# Mutating an antibody Fv against a bacterial PASTA domain-containing protein

Target, a PASTA domain-containing protein from bacteria: MAVQGTPTVSGGQTTGTLSCAGPASSALADLTAMLNEAGYETKWELTGTDDLNRTATLVGSTASSELRATIDDADGMCQQVRFTYTD

Starting Fv, with VH and VL each numbered sequentially: VH: QVQLVQSGSELKKPGASVKVSCKASGYTFTDHSINWVRQAPGQGLEWMGWIYVKESIPTYAQGFTGRFVFSLDTSVSTAYLQISSLKAEDTAVYYCARGFYDYSSGLNFYFLMDVWGQGTTVTVSS VL: DIQMTQSPSTLSASVGDRVTITCRASQSIYKYLAWYQQKPGKAPKLLIYKASTLQSGVPSRFSGSGSGTEFTLTISSLQPDDFATYYCQQYLIPPATFGQGTKLEIK

This is the structural model for those sequences.
């Protein structure tokens, strides 16, 4: 799982994408482990207002920063991870 | 020779504890998950949860979030299942199983179980 | 959670028969379906994954098909070694869930 392209920095927020492959559930487990290793506390949030458009967001936080990541999948396979980092 | 070898059968009284070991060999222990599966006498297979071995992060299925603890000792490539406050309904065979790694694609399938331990029978009887 | 339902629960057959076991998922699991064989007193053994891919060392008389919610395991010509209990399992989304099993018995 690696950063794709150049992240965008604006107003104290960094946004970007990560490459991924394999089952979305495996990618979520890998990402959770990466954030925990980096010192984040993690939780999972459902966002969206109906069953067809619900999005799972992984939220990692420290005392001073937050990272939010959403897995985009096709047929249960991870296509990319979109992230937003705020310090 | 990829292999998971579990500790021997246990006979316990209600209220006791048991710790089942699962020693891995023939592969890189930290590259695969370890899943725990229960089979009560005459019953089917029940997934208890898994441990993300690289970071030692356990996750438990609903119904296994209290008295059940997954742990590791990576220095000896061994996973453990500890069950406390044993009850008669804990009588079962307990399996460890590793998650599949597809070397051709480089993909992990943590919940596809390609190699299983031989099972450990835990009998809880008054 | 995704429920997995197998049919039949018990199947009686003779050596040489063609047998089919069905597995249904409560929601689409795409092709993330595995089949396991379990003999009495032994651990389960992975036979098939991705619905139709044979695990290394599994005889070619075993085959799997299906996607979405409906899956089948077929043994084209039953051998004495094939009398066992068979389980399907989805591995798309935890909790990993198994069918209740199909016991294949000699007639």
């Amino acid at each position: 799982m690696a950063v794709q392209g150049t992240p965008t920095v604006s107003g104290g927020q960094t946004t970007g994408t990560l490459s991924c492959a394999g089952p979305a559930s495996s990618a979520l487990a890998d990402l959770t482990a990466m954030l925990n290793e980096a010192g984040y506390e993690t939780k999972w949030e459902l966002t969206g207002t109906d069953d067809l458009n619900r999005t799972a967001t992984l939220v990692g936080s420290t005392a001073s920063s937050e990272l939010r990541a959403t897995i985009d999948d096709a047929d249960g396979m991870c296509q990319q991870v979109r992230f937003t980092y705020t310090d | 020779q990829v292999q998971l070898v579990q500790s021997g059968s246990e006979l316990k009284k209600p209220g006791a504890s048991v710790k089942v070991s699962c020693k891995a060999s023939g592969y890189t222990f930290t590259d695969h998950s370890i899943n725990w599966v229960r089979q009560a006498p005459g019953q089917g297979l029940e997934w208890m949860g898994w441990i993300y071995v690289k970071e030692s992060i356990p996750t438990y299925a609903q119904g296994f979030t209290g008295r059940f603890v997954f742990s590791l000792d990576t220095s000896v490539s061994t996973a453990y299942l500890q069950i406390s406050s044993l009850k008669a309904e804990d009588t079962a065979v307990y399996y460890c199983a590793r998650g599949f790694y597809d070397y051709s694609s480089g993909l992990n399938f943590y919940f596809l179980m390609d190699v299983w331990g031989q099972g450990t029978t835990v009998t809880v009887s008054s | 959670d995704i429920q997995m339902t197998q049919s039949p629960s018990t199947l009686s057959a003779s050596v040489g028969d063609r047998v089919t076991i069905t597995c249904r998922a409560s929601q689409s699991i795409y092709k993330y379906l595995a089949w396991y064989q379990q003999k009495p007193g032994k651990a389960p053994k992975l036979l098939i994954y991705k619905a139709s891919t044979l695990q290394s060392g599994v005889p070619s008389r075993f085959s799997g098909s299906g996607s979405g919610t409906e899956f089948t395991l077929t043994i084209s010509s039953l051998q004495p070694d094939d009398f066992a209990t068979y389980y399907c399992q989805q591995y798309l989304i935890p909790p990993a869930t198994f069918g209740q099993g199909t016991k294949l018995e000699i007639k």

Every structure and outcome here is a computer prediction, with binding judged by a model's score for the interface and never measured.

## VH E55A

VH E55, in CDR-H2, lies against A33 and E37 on a target helix, with its negative charge close to that of E37. What happens when it becomes alanine?

The mutation is expected to help greatly, and this variant becomes the parent, the design on which further mutations are made. VH A55 only grazes target A33 and no longer reaches E37. The likely explanation is that ending the repulsion between the carboxylates is worth more than the lost packing.

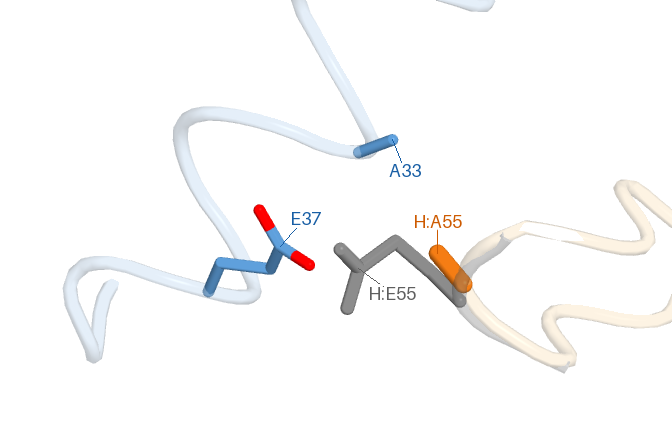
VH E55A beside target A33 and E37, with the old side chain in gray, the new one in orange and target residues in blue. Dashes in these pictures mark polar contacts in a single prediction; the description keeps to bonds found in a majority of the models.

## VH Y52R, VH Y110W and VL Y32F

VH Y52 in CDR-H2 rests on target A29, D30 and A33, and VH Y110 in CDR-H3 on S26, A29 and D30. Both hydrogen-bond to D30, while VL Y32 in CDR-L1 touches target M77. How does a variant fare with arginine, tryptophan and phenylalanine in their respective places?

It is far inferior by the score, and the parent stays. The model cannot place it reliably, so its contacts are unknown. Losing both hydroxyls that serve target D30 is a plausible cause, though the three mutations cannot be judged separately.

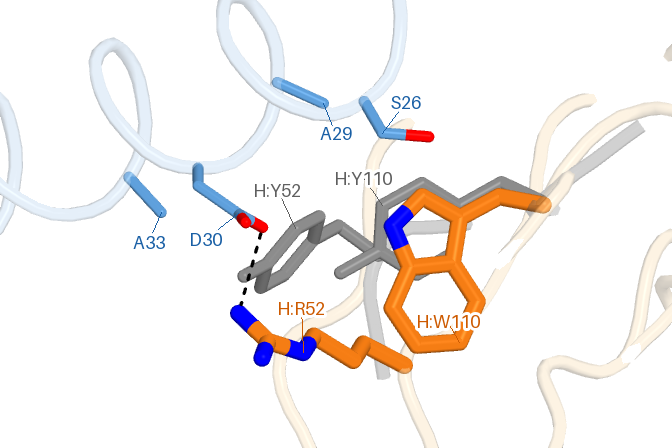
VH Y110W and VH Y52R with target S26, A29, D30 and A33.

## VH A55D, VH N108I and VL S28N

VH A55 just brushes target A33, VH N108 in CDR-H3 hydrogen-bonds through its backbone to target S26, and VL S28 in CDR-L1 has no lasting contact. What comes of changing them to aspartate, isoleucine and asparagine?

The combination is expected to hurt badly and is dropped. No dependable pose emerges. Aspartate restores a negative charge where glutamate sat near target E37, which makes it a suspect, but this variant does not isolate it.

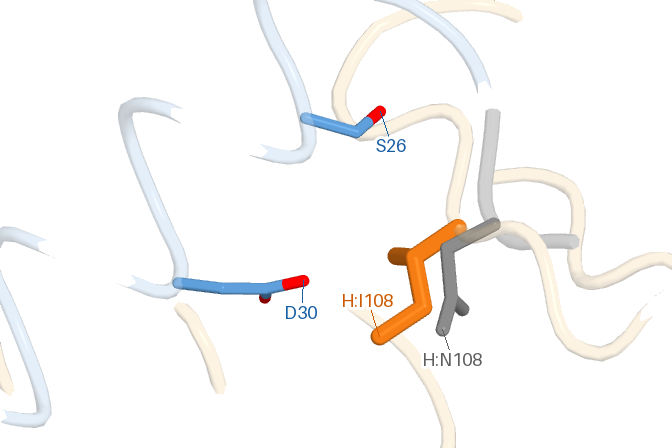
VH N108I near target S26 and D30, with the variant laid onto the parent's pose.

## VH I57L, VH L107N and VH Y110D

VH I57 in CDR-H2 touches target A33 and N36, and VH L107 in CDR-H3 touches target A21 and G22. VH Y110 covers target S26 and A29 and bonds to D30. What if they become leucine, asparagine and aspartate?

By the score, the variant falls far below the parent, which is kept. Its placement is too uncertain to show contacts. Aspartate could put like charges together at target D30, and asparagine offers less nonpolar surface than leucine, so either may contribute.

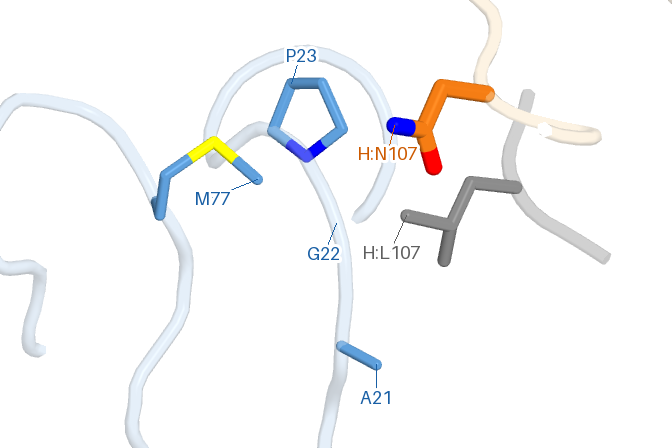
VH L107N with target A21, G22, P23 and M77.

## VH T59V

VH T59, in CDR-H2, makes no consistent contact with the target. Does it matter if valine replaces it, exchanging a hydroxyl for a methyl group?

This small change is expected to hurt a great deal, so the parent stands. The model finds no trustworthy pose, and the old contacts do not explain the loss.

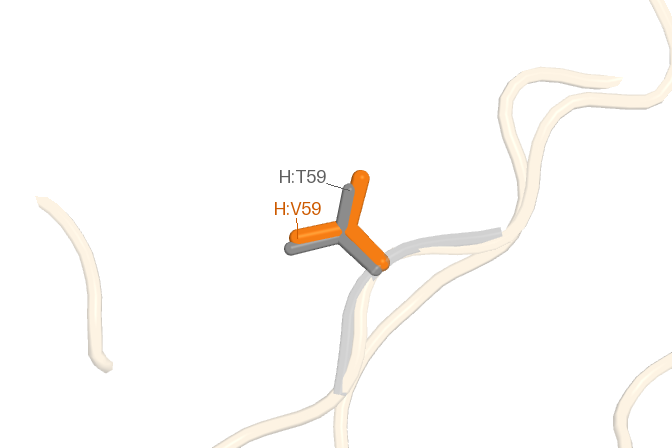
VH T59V, laid onto the parent's pose, with no target residue close enough to be drawn.

## VH T59V, VH N108I and VL S28N

In the parent, VH T59 and VL S28 have no stable hold on the target, and VH N108 bonds to target S26 through its backbone. What happens when valine at VH 59, isoleucine at VH 108 and asparagine at VL 28 arrive together?

The variant is superior by the score and becomes the parent, carrying all three mutations forward along with VH E55A.

The Fv shifts on the target. VH V59 now lies against target T32 and W44, and VH I108 keeps the backbone bond to S26. VL N28 pairs backbone to backbone with target L52 and also hydrogen-bonds to N53. Elsewhere, VH framework residue W47 reaches target W44, and VH L107 trades target A21 for P23 and M77. VH Y52 stops packing against target D30, and VH I57 leaves N36.

Each mutation has already appeared in a much poorer variant, so none can take the credit alone. They may jointly favor a pose in which valine meets a nonpolar surface and asparagine finds a polar partner.

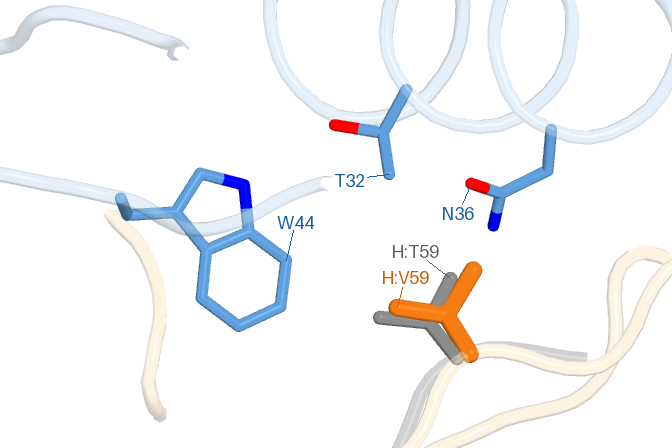
VH T59V with target T32, N36 and W44, with the old binder laid onto the new pose.

## VH V59N

VH V59 sits against target T32 and W44. How does asparagine do there?

It is expected to hurt, and valine stays. VH N59 makes no lasting contact, and VH W47 also loses target W44. VH L107 and F111 let go of target M77 and A29, respectively, while some earlier contacts return, including VH I57 with target N36. In this parent, a nonpolar side chain at VH 59 seems to help hold the Fv against the tryptophan ring.

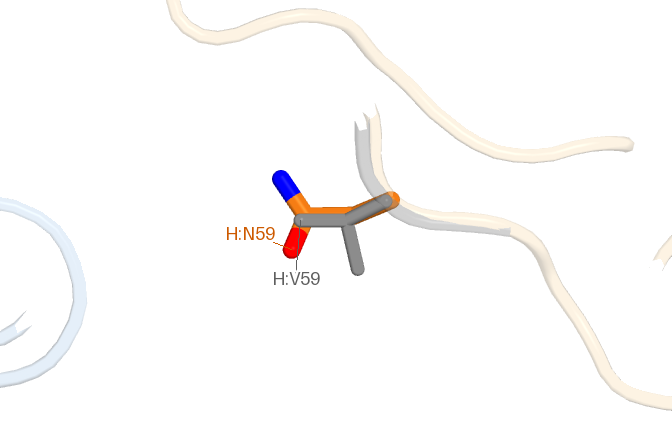
VH V59N, with the old binder laid onto the new pose and no target residue close enough to be drawn.

## VL N28M

VL N28 has a backbone hydrogen bond with target L52 and a further hydrogen bond to N53. What does methionine do in its place?

The result is far inferior by the score, and asparagine is retained. VL M28 keeps the backbone pairing with target L52 but loses the bond to N53. Methionine has no side-chain amide, which suggests that this target loop rewards a suitable polar partner more than added nonpolar bulk.

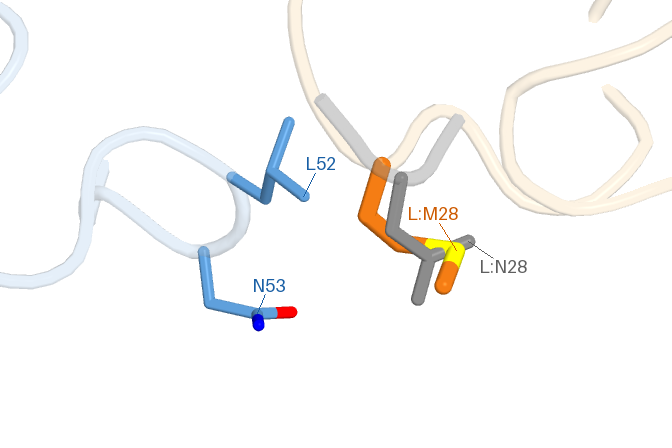
VL N28M beside target L52 and N53.

## VL Q27D, VL L92T and VL P94A

VL Q27 in CDR-L1 lies on target L46 and L52 and hydrogen-bonds to the backbone of R54. In CDR-L3, VL L92 shares a backbone bond with target S25, and VL P94 touches target L28 and W44. What follows from aspartate, threonine and alanine at these positions?

Together they are expected to hurt severely, and none is kept. The pose is unresolved. Aspartate may be too short to replace glutamine, and alanine gives up proline's ring and rigidity, but the individual effects are unknown.

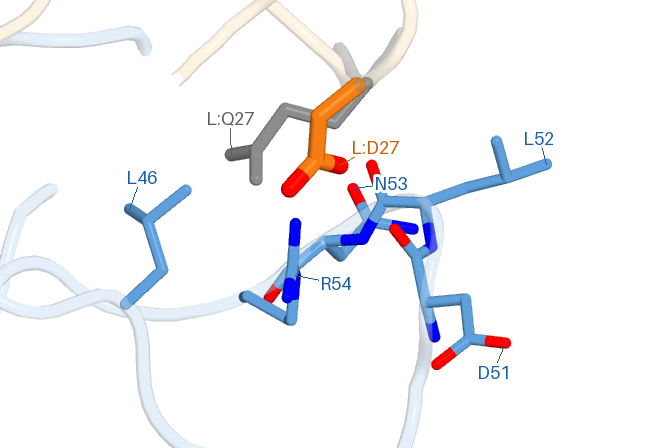
VL Q27D with target L46, D51, L52, N53 and R54, with the variant laid onto the parent's pose.

## VH Y110F

VH Y110 rests its ring on target S26 and A29 and hydrogen-bonds to D30. What happens with phenylalanine, which has the ring without the hydroxyl?

The score puts this variant far below the parent, so tyrosine remains. No reliable pose is found. Because only the hydroxyl is removed, its bond to target D30 is probably central to the predicted interface. That reading also fits the poor variants carrying tryptophan or aspartate here.

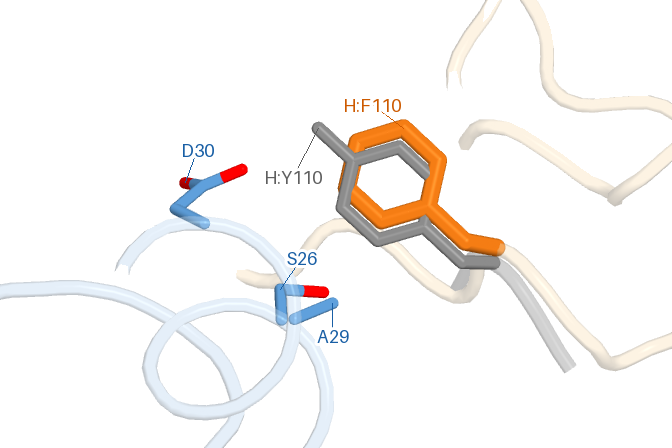
VH Y110F near target S26, A29 and D30, with the variant laid onto the parent's pose.

## VL L92A, VL I93R and VL P95G

In CDR-L3, VL L92 bonds to the backbone of target S25, VL I93 nestles against target L28, L46 and A56, and VL P95 touches target W44. How does the loop fare with alanine, arginine and glycine instead?

A large loss in predicted binding results, and the parent is unchanged. The model cannot settle on a placement. Arginine would bring charge into a nonpolar patch, and glycine could loosen the loop, though neither is tested alone.

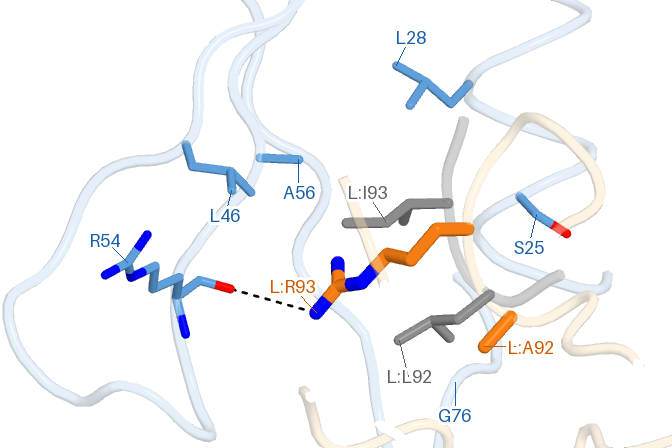
VL I93R and VL L92A with target S25, L28, L46, R54, A56 and G76.

## VL Y32F

In the current pose, VL Y32 touches target G76 and hydrogen-bonds to the backbone of D75. What is the effect of phenylalanine alone?

The variant is inferior by the score and is set aside. VL F32 still touches target G76, but the bond to D75 is gone, and VH L107 loses target M77. New contacts appear, from VH W50 to target W44, VL Y91 to S25 and VL L92 to G76. They apparently fail to make up for the missing hydroxyl.

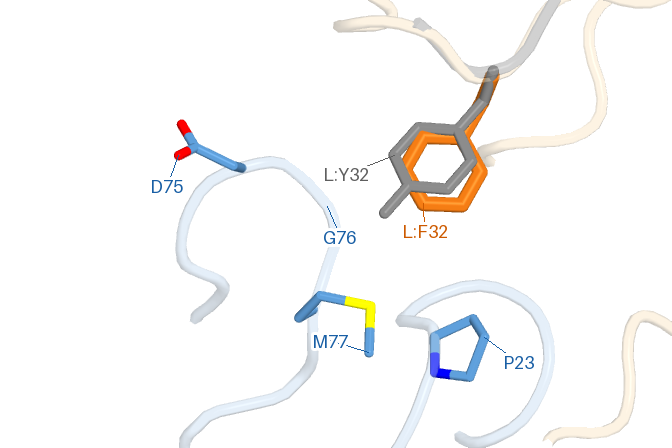
VL Y32F with target P23, D75, G76 and M77.

## VH I57Y, VL Q27D and VL I93T

VH I57 lies against target A33 and E37. VL Q27 contacts target L46, L52 and the R54 backbone, and VL I93 meets target L28, L46 and A56. What if they become tyrosine, aspartate and threonine?

This set is expected to hurt heavily, and the parent holds. There is no credible pose to inspect. Both VL mutations put shorter, more polar side chains beside target L46, and tyrosine might crowd the helix, but the blame cannot be divided.

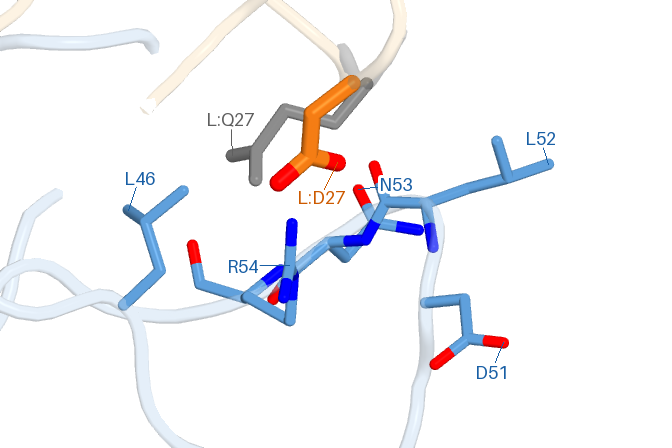
VL Q27D with target L46, D51, L52, N53 and R54, with this variant laid onto the parent's pose.

## VL Y30H

VL Y30, in CDR-L1, hydrogen-bonds to target D73 and lies over D75 and G76. How does histidine compare?

The two are about level by the score, and the parent keeps tyrosine. VL H30 touches target D75 but gives up D73 and G76. VL L92 loses its backbone bond with target S25, while VH W50 gains W44. The bond to target D73 therefore seems dispensable, at least with another ring in place.

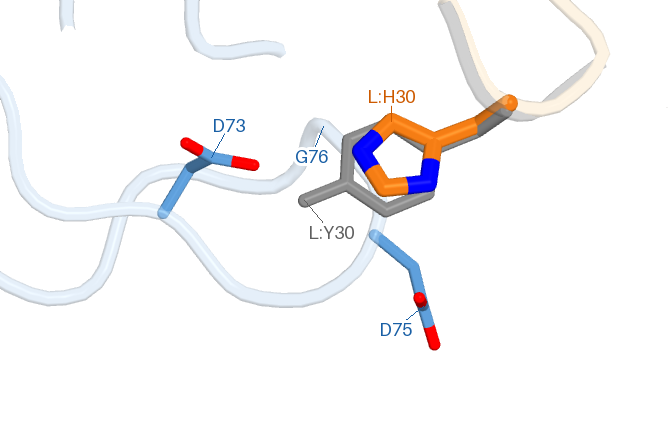
VL Y30H beside target D73, D75 and G76.

## VH V59D, VH I108A and VL Y30A

VH V59 touches target T32 and W44, VH I108 has its backbone bond to target S26, and VL Y30 contacts target D73, D75 and G76. What comes of aspartate at the first position and alanine at the others?

The variant is far inferior by the score and is not adopted. The pose moves, and VH D59 only skims target W44. VH A108 keeps the bond to target S26, and VL A30 retains only D75. As with VH V59N, VH W47, L107 and F111 lose target W44, M77 and A29, respectively. That resemblance points toward the aspartate, although both alanines may add to the loss.

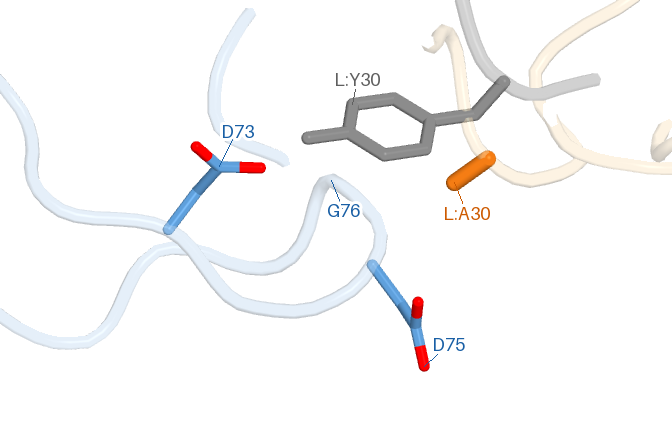
VL Y30A with target D73, D75 and G76.

## The resulting design

The best design carries VH E55A, VH T59V, VH N108I and VL S28N. It is far superior to the start by the score, and its predicted interface is moderately confident.

Its sequence is: VH: QVQLVQSGSELKKPGASVKVSCKASGYTFTDHSINWVRQAPGQGLEWMGWIYVKASIPVYAQGFTGRFVFSLDTSVSTAYLQISSLKAEDTAVYYCARGFYDYSSGLIFYFLMDVWGQGTTVTVSS VL: DIQMTQSPSTLSASVGDRVTITCRASQNIYKYLAWYQQKPGKAPKLLIYKASTLQSGVPSRFSGSGSGTEFTLTISSLQPDDFATYYCQQYLIPPATFGQGTKLEIK

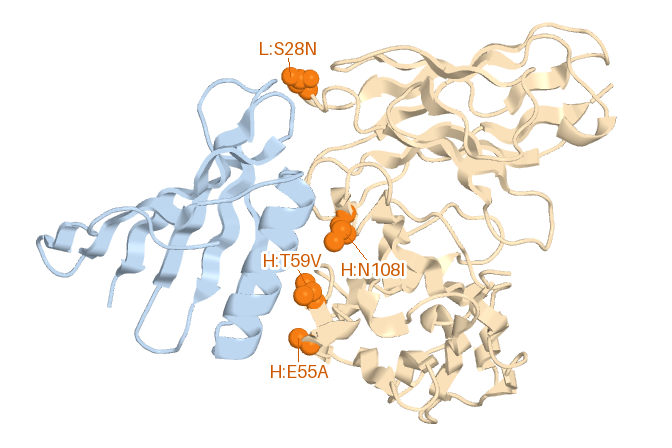
The whole final complex, with the target in pale blue, the binder in pale orange and the side chains that differ from the start as orange spheres.

## What does this target want from a binder?

Along the target helix that bears D30, the predictions favor tyrosine at VH 110, with its hydroxyl bonded to that aspartate, and a small, uncharged residue at VH 55 near target E37. The bond from VH 108 to target S26 uses the backbone and survives with every side chain whose pose is resolved.

Around target L28, W44 and L46, they favor nonpolar side chains: VH W47 and V59, and VL I93, P94 and P95. The valine is favored only in the design that also has VH I108 and VL N28, and the evidence for CDR-L3 comes from combined mutations.

At the target's loops, they favor hydrogen-bonding partners: asparagine at VL 28 for target N53, tyrosine at VL 32 for the D75 backbone and, less certainly, glutamine at VL 27 for the R54 backbone. VL 30 accepts either tyrosine or histidine.

The predictions weigh against an acidic residue near target E37, asparagine or aspartate at VH 59, methionine at VL 28, and removing the hydroxyl from VH Y110 or VL Y32.